# Nanobody mutations against a Fido domain-containing protein

This site on a Fido domain-containing protein from Methanomicrobiales asks a binder to cover nonpolar surface while accommodating nearby charges. A helical face of alanine, glycine and branched hydrophobic residues is bordered by glutamates, arginines and a polar loop.

Target sequence: MQDLTVEELVALHAGIIARDGGDNRIISEANLHQLVFHANRIGDPVSRAALALFSLVAYPAFREGNERAALALATRILANEGYAIPDTDAADFGRLAEGVLAFSVEPEDIREWLTAHAKKEQ

Starting nanobody (VHH) sequence: QVQLVESGGGLVQAGGSLRLSCAASGFTSSDYLMAWFRRAPGKEREFVAAIAWDNGRAFYTDSVKGRFTISRDHAKNTVSLQMNSLRPEDTAVYYCATFDEEEFTLYWGQGTRVTVSA

Co-folded model of the target and the binder:
């Protein structure tokens, strides 16, 4: 499983802002480095995706678009390893990010949700 | 396959200007993000500027806002970085990059050296 880079996170976020509008400013490079450092120590793709999602929402790196970037990042980590979240679960997946902001969802909760809902693709 | 070739680097005095160019080929989608990153001696590679290929929306790191301008030319399939009011701190190897969101992969050019002397 390939290591994440800060450059990839920045590019992913910039693409989201280019499509949806908003502010592309990086407000914490330190949070990006911490995310990459911790995520790259995790070999299991579901666990890595869960930590990545949690970290970017809980410790925002950008002025705007952290939640959408976090969901997209988790989706790409999973997809690169052949997992997909079914479309019927997309709204519940999005609510995980809301739960992180509300202090009701922890990384383990995300991991458990992804384990139950992310499906290996052919 | 995506290929990126930078040009336009060189030696310039502080306060001067340079224009970097990146020739791109192998695009399979119009939803590209084109970017410039730079690596100063002894430092990690850092974001400089990006432009959405399709709609032309441009983004800049704070330290270059007002001095650098990123642009694209659809006809020549190029992205450019106009660098004005250069400072010694801008000394770096500058890399053109494009992001393939589907593969979650940055494709990199070889880099072009910019040296700004006091």
């Amino acid at each position: 499983m390939q290591d994440l880079t800060v450059e990839e996170l920045v590019a992913l976020h910039a693409g989201i802002i280019a499509r949806d509008g908003g502010d592309n400013r990086i407000i914490s490079e330190a949070n990006l480095h911490q995310l990459v450092f911790h995520a790259n120590r995790i070999g299991d793709p579901v666990s890595r995706a869960a930590l990545a999602l949690f970290s970017l929402v809980a410790y925002p790196a950008f002025r705007e678009g952290n939640e959408r970037a976090a969901l997209a990042l988790a989706t790409r980590i999973l997809a690169n390893e052949g997992y997909a979240i079914p479309d019927t679960d997309a709204a519940d997946f999005g609510r995980l990010a809301e739960g992180v902001l509300a202090f009701s969802v922890e990384p383990e909760d995300i991991r458990e949700w992804l384990t139950a809902h992310a499906k290996k693709e052919q | 396959q995506v290929q990126l070739v930078e040009s336009g680097g060189g030696l310039v005095q502080a306060g001067g200007s340079l224009r970097l160019s990146c020739a791109a080929s192998g695009f399979t989608s119009s939803d590209y993000l084109m970017a410039w990153f730079r690596r100063a001696p002894g430092k990690e590679r850092e974001f400089v500027a990006a432009i959405a290929w399709d709609n032309g929306r441009a983004f800049y790191t704070d330290s270059v806002k007002g001095r650098f301008t990123i642009s694209r030319d659809h006809a020549k399939n190029t992205v450019s970085l106009q660098m004005n009011s250069l400072r010694p701190e801008d000394t770096a190897v500058y890399y053109c990059a494009t992001f393939d969101e589907e593969e979650f992969t940055l494709y990199w050019g070889q880099g072009t050296r910019v040296t700004v002397s006091a």

All structures and effects on binding are computed estimates, with no experimental test behind them. Numbering is sequential along each chain and follows no antibody scheme.

At the start, the binder's CDR2 lies near target Ile17 and Ala18, CDR3 covers target Leu12, and the framework meets target Glu7. Each mutant is built on and compared with the baseline, the best design so far.

1. With N55Y/F59T/F99M introduced, predicted affinity rises. In CDR2, Tyr55 gives up a hydrogen bond to the target's Ala18 backbone and only grazes Arg19. Thr59 replaces ring packing on target Ile17, Ala18 and Asn24 with an Ala14 contact and a hydrogen bond to Asn24. In CDR3, Met99 keeps target Ala11 and Leu12 and adds Glu8. No single mutation can take the credit, and all three enter the baseline.

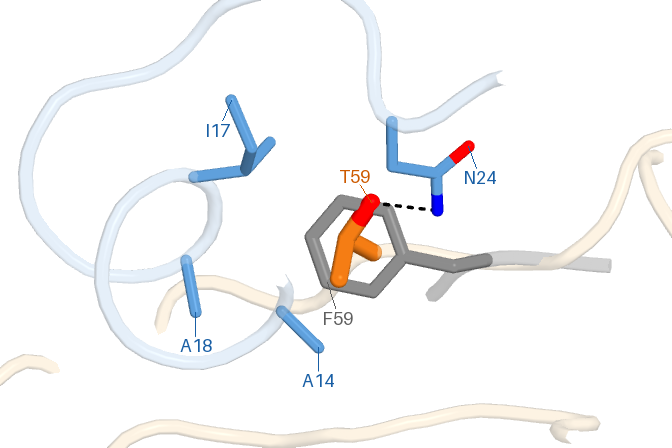
F59T, with the old side chain gray, the new one orange, and target Ala14, Ile17, Ala18 and Asn24 blue. Only one of the repeated predictions is pictured each time, with dashes for its possible hydrogen bonds; the text counts only contacts that most of the models share.

2. The binder bearing L33V/R57F/T105S is predicted to stick far worse than the baseline. The shorter Val33 in CDR1 keeps target Gly15 but loses Ala11. Phe57 in CDR2 spreads from target Ala18 onto Arg19, Asp20 and Gly21, while Ser105 in CDR3 stays peripheral. Lost packing or a ring against polar residues could be responsible, but the effects are not separated.

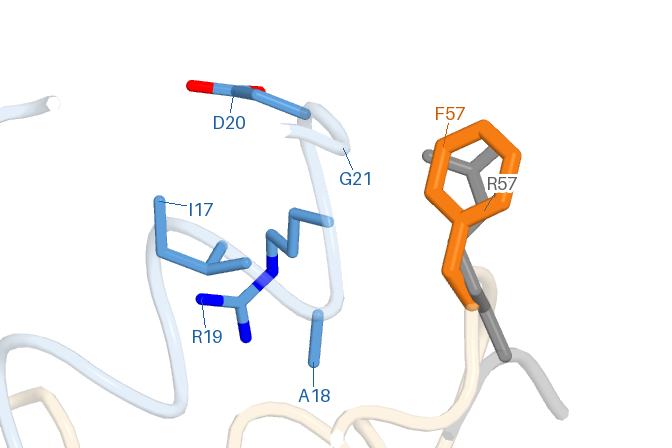
R57F beside target Ala18, Arg19, Asp20 and Gly21.

3. T59Y is expected to impair binding severely. Binder Thr59 rests against target Ala14 and hydrogen-bonds to Asn24. Tyrosine may fit this spot poorly, but the mutant cannot be placed reliably, so its contacts offer no explanation.

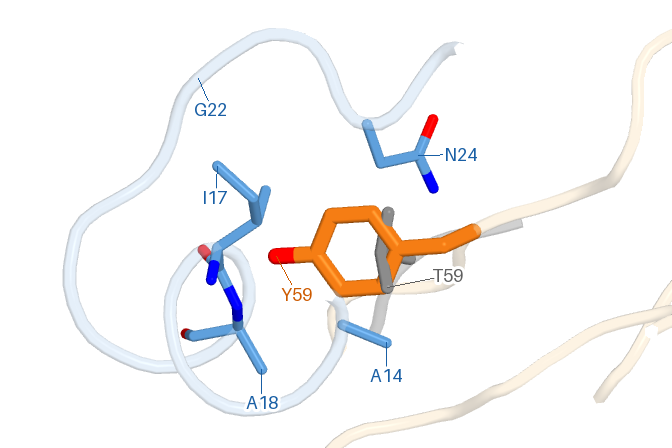
T59Y near target Ala14, Ile17, Ala18 and Asn24.

4. A52N renders the binder more potent in predicted binding. In CDR2, Ala52 hardly reaches target Ala18 and Arg19, whereas asparagine packs against both, plausibly filling a gap. Elsewhere, binder Met99 trades target Ala11 for Arg76, and binder Glu101 loses its salt bridge to target Arg19. A52N joins the baseline.

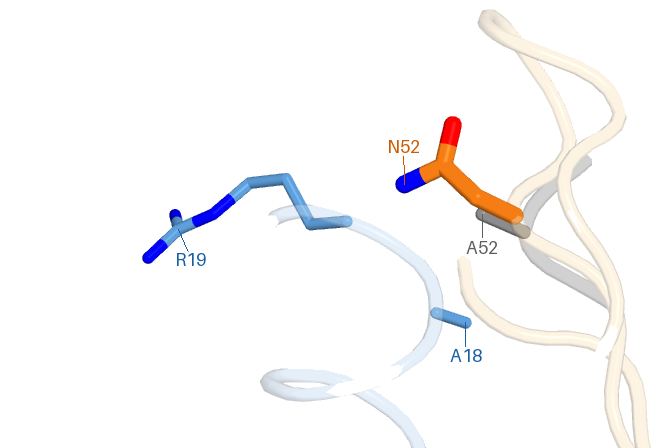
A52N beside target Ala18 and Arg19.

5. Of the baseline and the T59L mutant, neither is predicted to bind better. Leucine exchanges the hydrogen bond to target Asn24 for wider packing across Ala14, Ile17, Ala18 and Asn24. Binder Arg45 gains a salt bridge to target Glu7, but CDR3 loses backbone hydrogen bonds to target Arg76. The changes may cancel, and Thr59 stays.

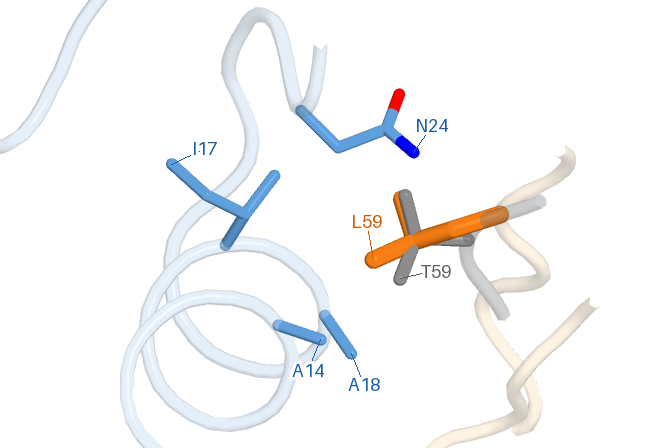
T59L among target Ala14, Ile17, Ala18 and Asn24.

6. With M99F introduced, modeled affinity falls. Methionine touches target Glu8, Leu12 and Arg76, while phenylalanine touches Ala11 and Leu12. The backbones of binder Asp100 and Glu103 also lose hydrogen bonds to target Arg76, which may explain the cost in this background.

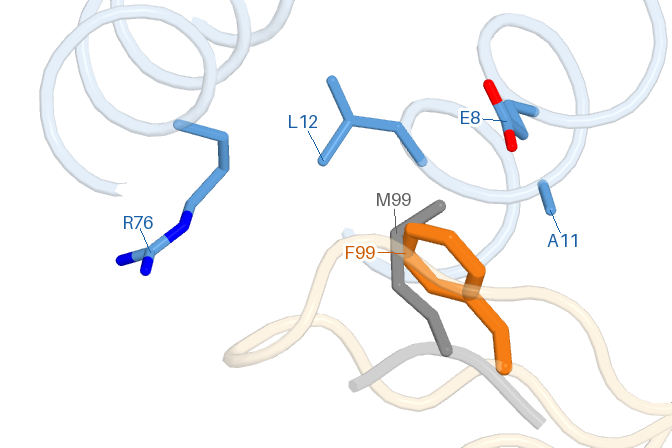
M99F with target Glu8, Ala11, Leu12 and Arg76.

7. The binder bearing M99N/E103D/F104Y is expected to hold the target far more weakly. In the baseline's CDR3, Phe104 nestles among target Leu4, Leu9, Leu12 and Leu73, Met99 also meets target Leu12, and Glu103 contacts target Arg76 and Asn80. Added polarity may suit this leucine-rich patch badly, though no dependable complex emerges to show it.

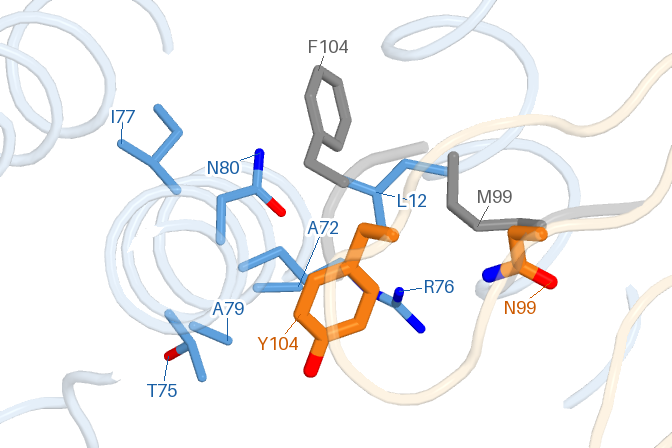
F104Y and M99N laid onto the earlier design's pose, near target Leu12, Arg76 and Asn80.

8. D31N/L33N/M99N is predicted to impair binding greatly. The nanobody adopts a different pose. Binder residue 31, previously without a steady contact, hydrogen-bonds to target Asn31 and Pro60. Binder Asn33 leaves target Ala11 and Gly15 for Val57, Ala58 and Phe103, and binder Asn99 meets target Phe54, Tyr59 and Phe103. Replacing hydrophobic side chains with amides probably undermines the original interface.

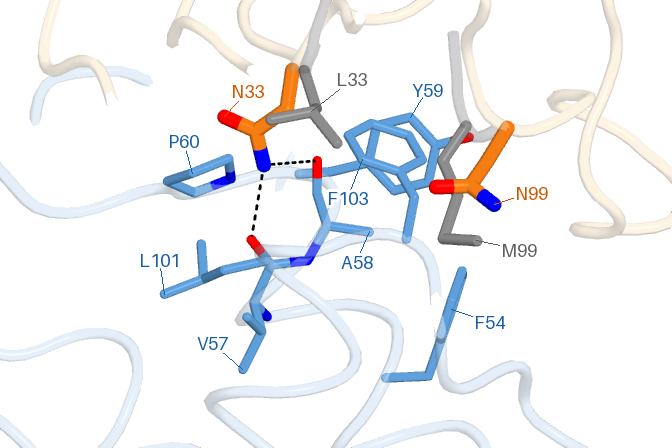
M99N and L33N, with the old binder laid onto the new pose near target Phe54, Val57, Ala58 and Phe103.

9. A50L/E102R/T105R leaves predicted binding potency about the same. In CDR2, Leu50 covers target Ala11, Ala14 and Gly15, where alanine only brushes Ala14. In CDR3, Arg105 gains a hydrogen bond to target Gln2 and residue 102 remains marginal. Binder Leu33 and Phe37 lose target Ala11, so packing may simply be redistributed. None of the mutations is kept.

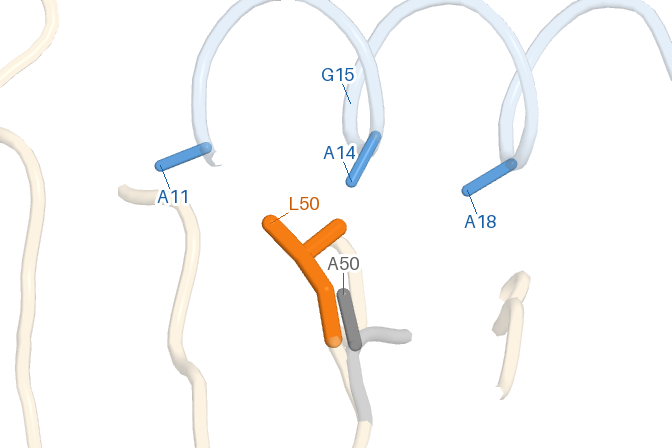
A50L facing target Ala11, Ala14, Gly15 and Ala18.

10. Of the baseline and the L33W/M99F/L106K mutant, the better predicted binder is the baseline, by far. Binder Leu33 lies against target Ala11 and Gly15, where tryptophan may be too bulky. Lysine puts a charge where binder Leu106 packs against target Glu7, Glu8 and Ala11, and M99F is already unfavorable alone. Without a trustworthy pose, the cause remains open.

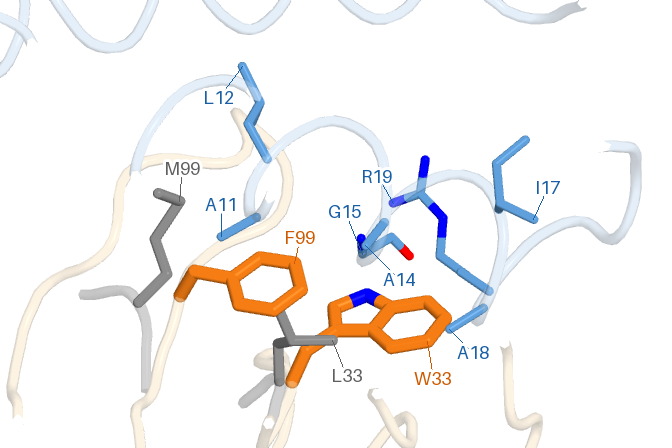
L33W and M99F laid onto the earlier design's pose, near target Ala11, Leu12, Ala14 and Gly15.

11. With Y55N/T59L/M99F introduced, computed affinity rises. Binder Asn55 trades tyrosine's packing on target Arg19 for the original hydrogen bond to the Ala18 backbone. Binder Leu59 spans target Ala14, Ile17, Ala18 and Asn24, and binder Phe99 returns to target Ala11 and Leu12. Alone, T59L is neutral and M99F unfavorable, so the gain presumably comes from Asn55 or from the combination. This mutant becomes the baseline.

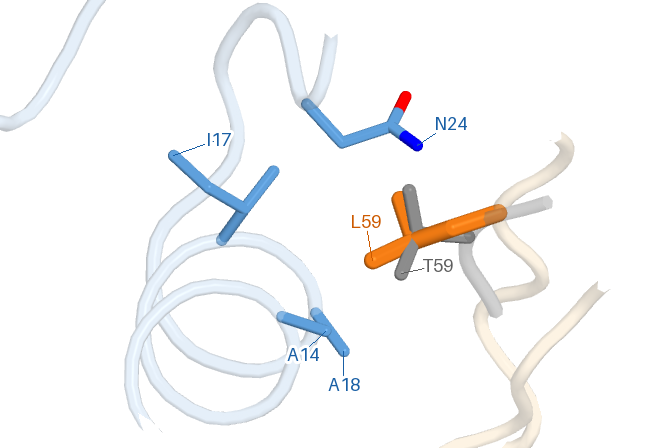
T59L against target Ala14, Ile17, Ala18 and Asn24.

12. The binder bearing L33W/L59I/F99Y is predicted to stick much less well. The mutations add bulk against target Ala14 and Gly15, move a side-chain branch near target Ile17, and bring a hydroxyl toward target Ala11 and Leu12. Any could disturb close packing, but the modeled complex is too uncertain to say which.

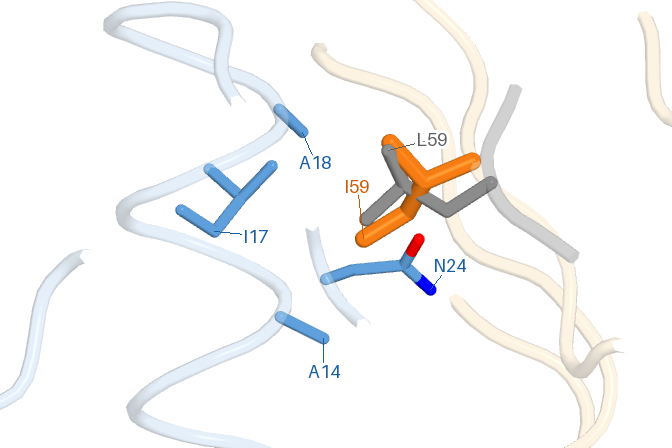
L59I near target Ala14, Ile17, Ala18 and Asn24.

13. E102R probably makes no difference to binding, as modeled. This CDR3 residue hydrogen-bonds to target Arg76 through its backbone both before and after, which may be why charge reversal is tolerated. The baseline keeps Glu102.

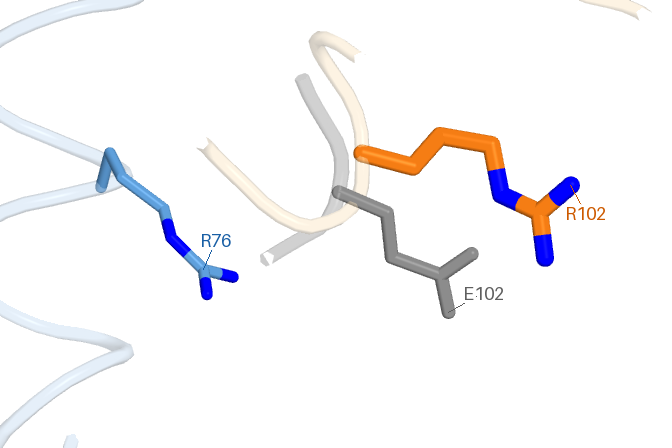
E102R beside target Arg76.

14. L33I/L59F/F99H renders the binder far less potent in predicted binding. No reliable pose is available to explain it. Isoleucine changes the shape facing target Ala14 and Gly15, and histidine offers a more polar ring to target Ala11 and Leu12. Binder Phe59 is accommodated in the starting design, so it cannot be assumed to cause the loss.

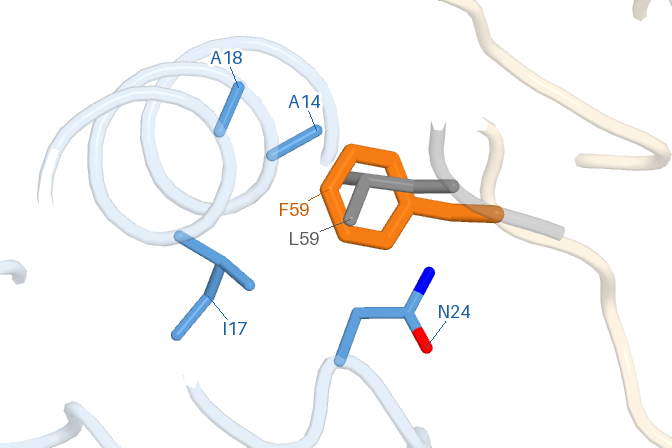
L59F near target Ala14, Ile17, Ala18 and Asn24.

15. Between the baseline and the N55F/R57T/L59Y mutant, the prediction strongly favors the baseline. The side chains of binder Asn55 and Arg57 both hydrogen-bond to the target's Ala18 backbone, which phenylalanine cannot do and threonine may be too short to do. The mutant's placement is unresolved, and tyrosine at binder position 59 could be enough to explain the loss.

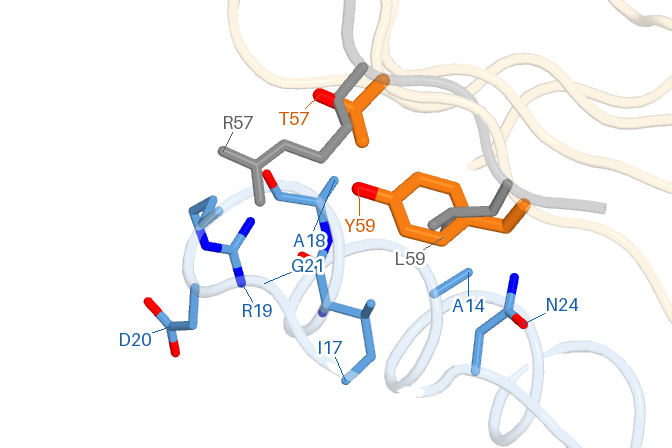
L59Y and R57T near target Ile17, Ala18, Arg19 and Asn24.

16. With E102V introduced, predicted affinity holds steady. Valine preserves the backbone hydrogen bond to target Arg76, suggesting that the carboxylate contributes little. The mutation is not carried forward.

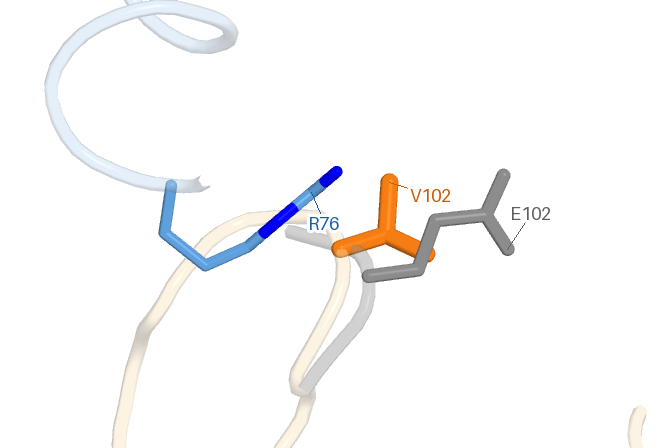
E102V beside target Arg76.

17. The binder bearing E102Q is expected to stick about as well as the baseline. Swapping the acid for a neutral amide again leaves the backbone bond to target Arg76 intact. The baseline is unchanged.

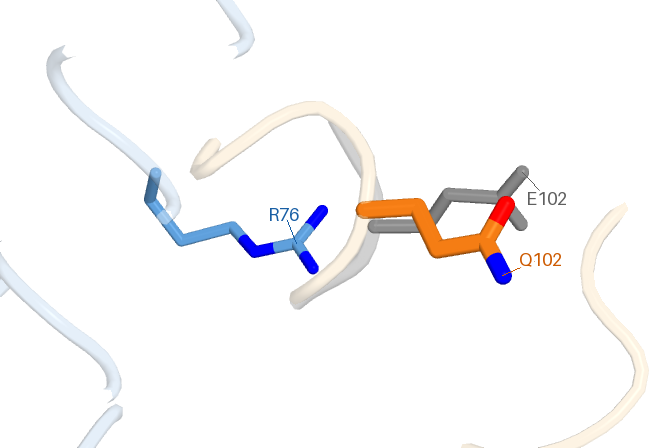
E102Q beside target Arg76.

18. L59Y is predicted to impair binding sharply. Tyrosine gains hydrogen bonds to target His13 and the Asn24 backbone, but loses leucine's packing on Ile17 and Ala18. Hydrogen bonds from the binder's Tyr60 backbone to target Asn24, and from binder Glu44 to target His33, also disappear. The new polar contacts apparently fail to repay the disturbed fit, consistent with T59Y.

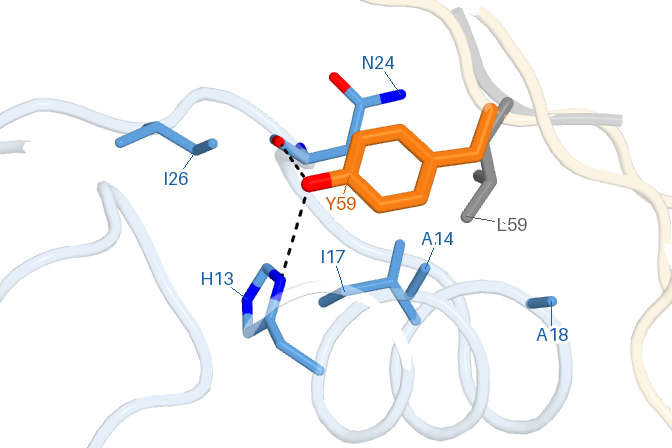
L59Y among target His13, Ala14, Ile17, Ala18 and Asn24.

The best design overall is mutant 11, predicted to bind far better than the start and modeled with a confident interface. Because positions 55 and 99 revert, its only net mutations are A52N/F59L.

Final sequence: QVQLVESGGGLVQAGGSLRLSCAASGFTSSDYLMAWFRRAPGKEREFVAAINWDNGRALYTDSVKGRFTISRDHAKNTVSLQMNSLRPEDTAVYYCATFDEEEFTLYWGQGTRVTVSA

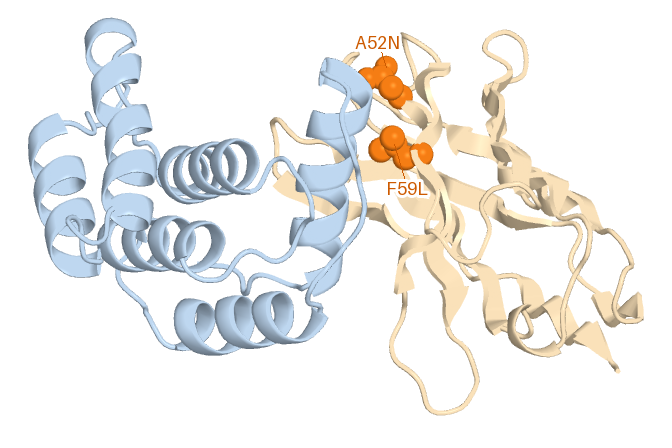
The final complex, with the target pale blue, the binder pale orange, and side chains that differ from the start as orange spheres.

For this target, the predictions favor closely fitted hydrophobic side chains along the helix. Binder Leu33 covers target Ala14 and Gly15, binder Leu59 reaches target Ile17 and Ala18, and binder Phe99 and Phe104 cover the patch around target Leu12. Methionine also serves at 99, and is preferred in one background. Around target Ala18, the favored CDR2 residues are polar: Asn52 for packing, and Asn55 and Arg57 for hydrogen bonds to the target backbone. Salt bridges from binder Arg45, Asp62 and Glu101 to target Glu7, Arg25 and Arg19, respectively, border the final interface, though these positions are never mutated. Binder position 102 acts through its backbone and accepts every side chain tried.

The predictions argue most clearly against tyrosine at binder position 59. They also disfavor replacing Leu33 or Arg57 and putting polar groups at 99 or 104, although that evidence comes only from combined mutations.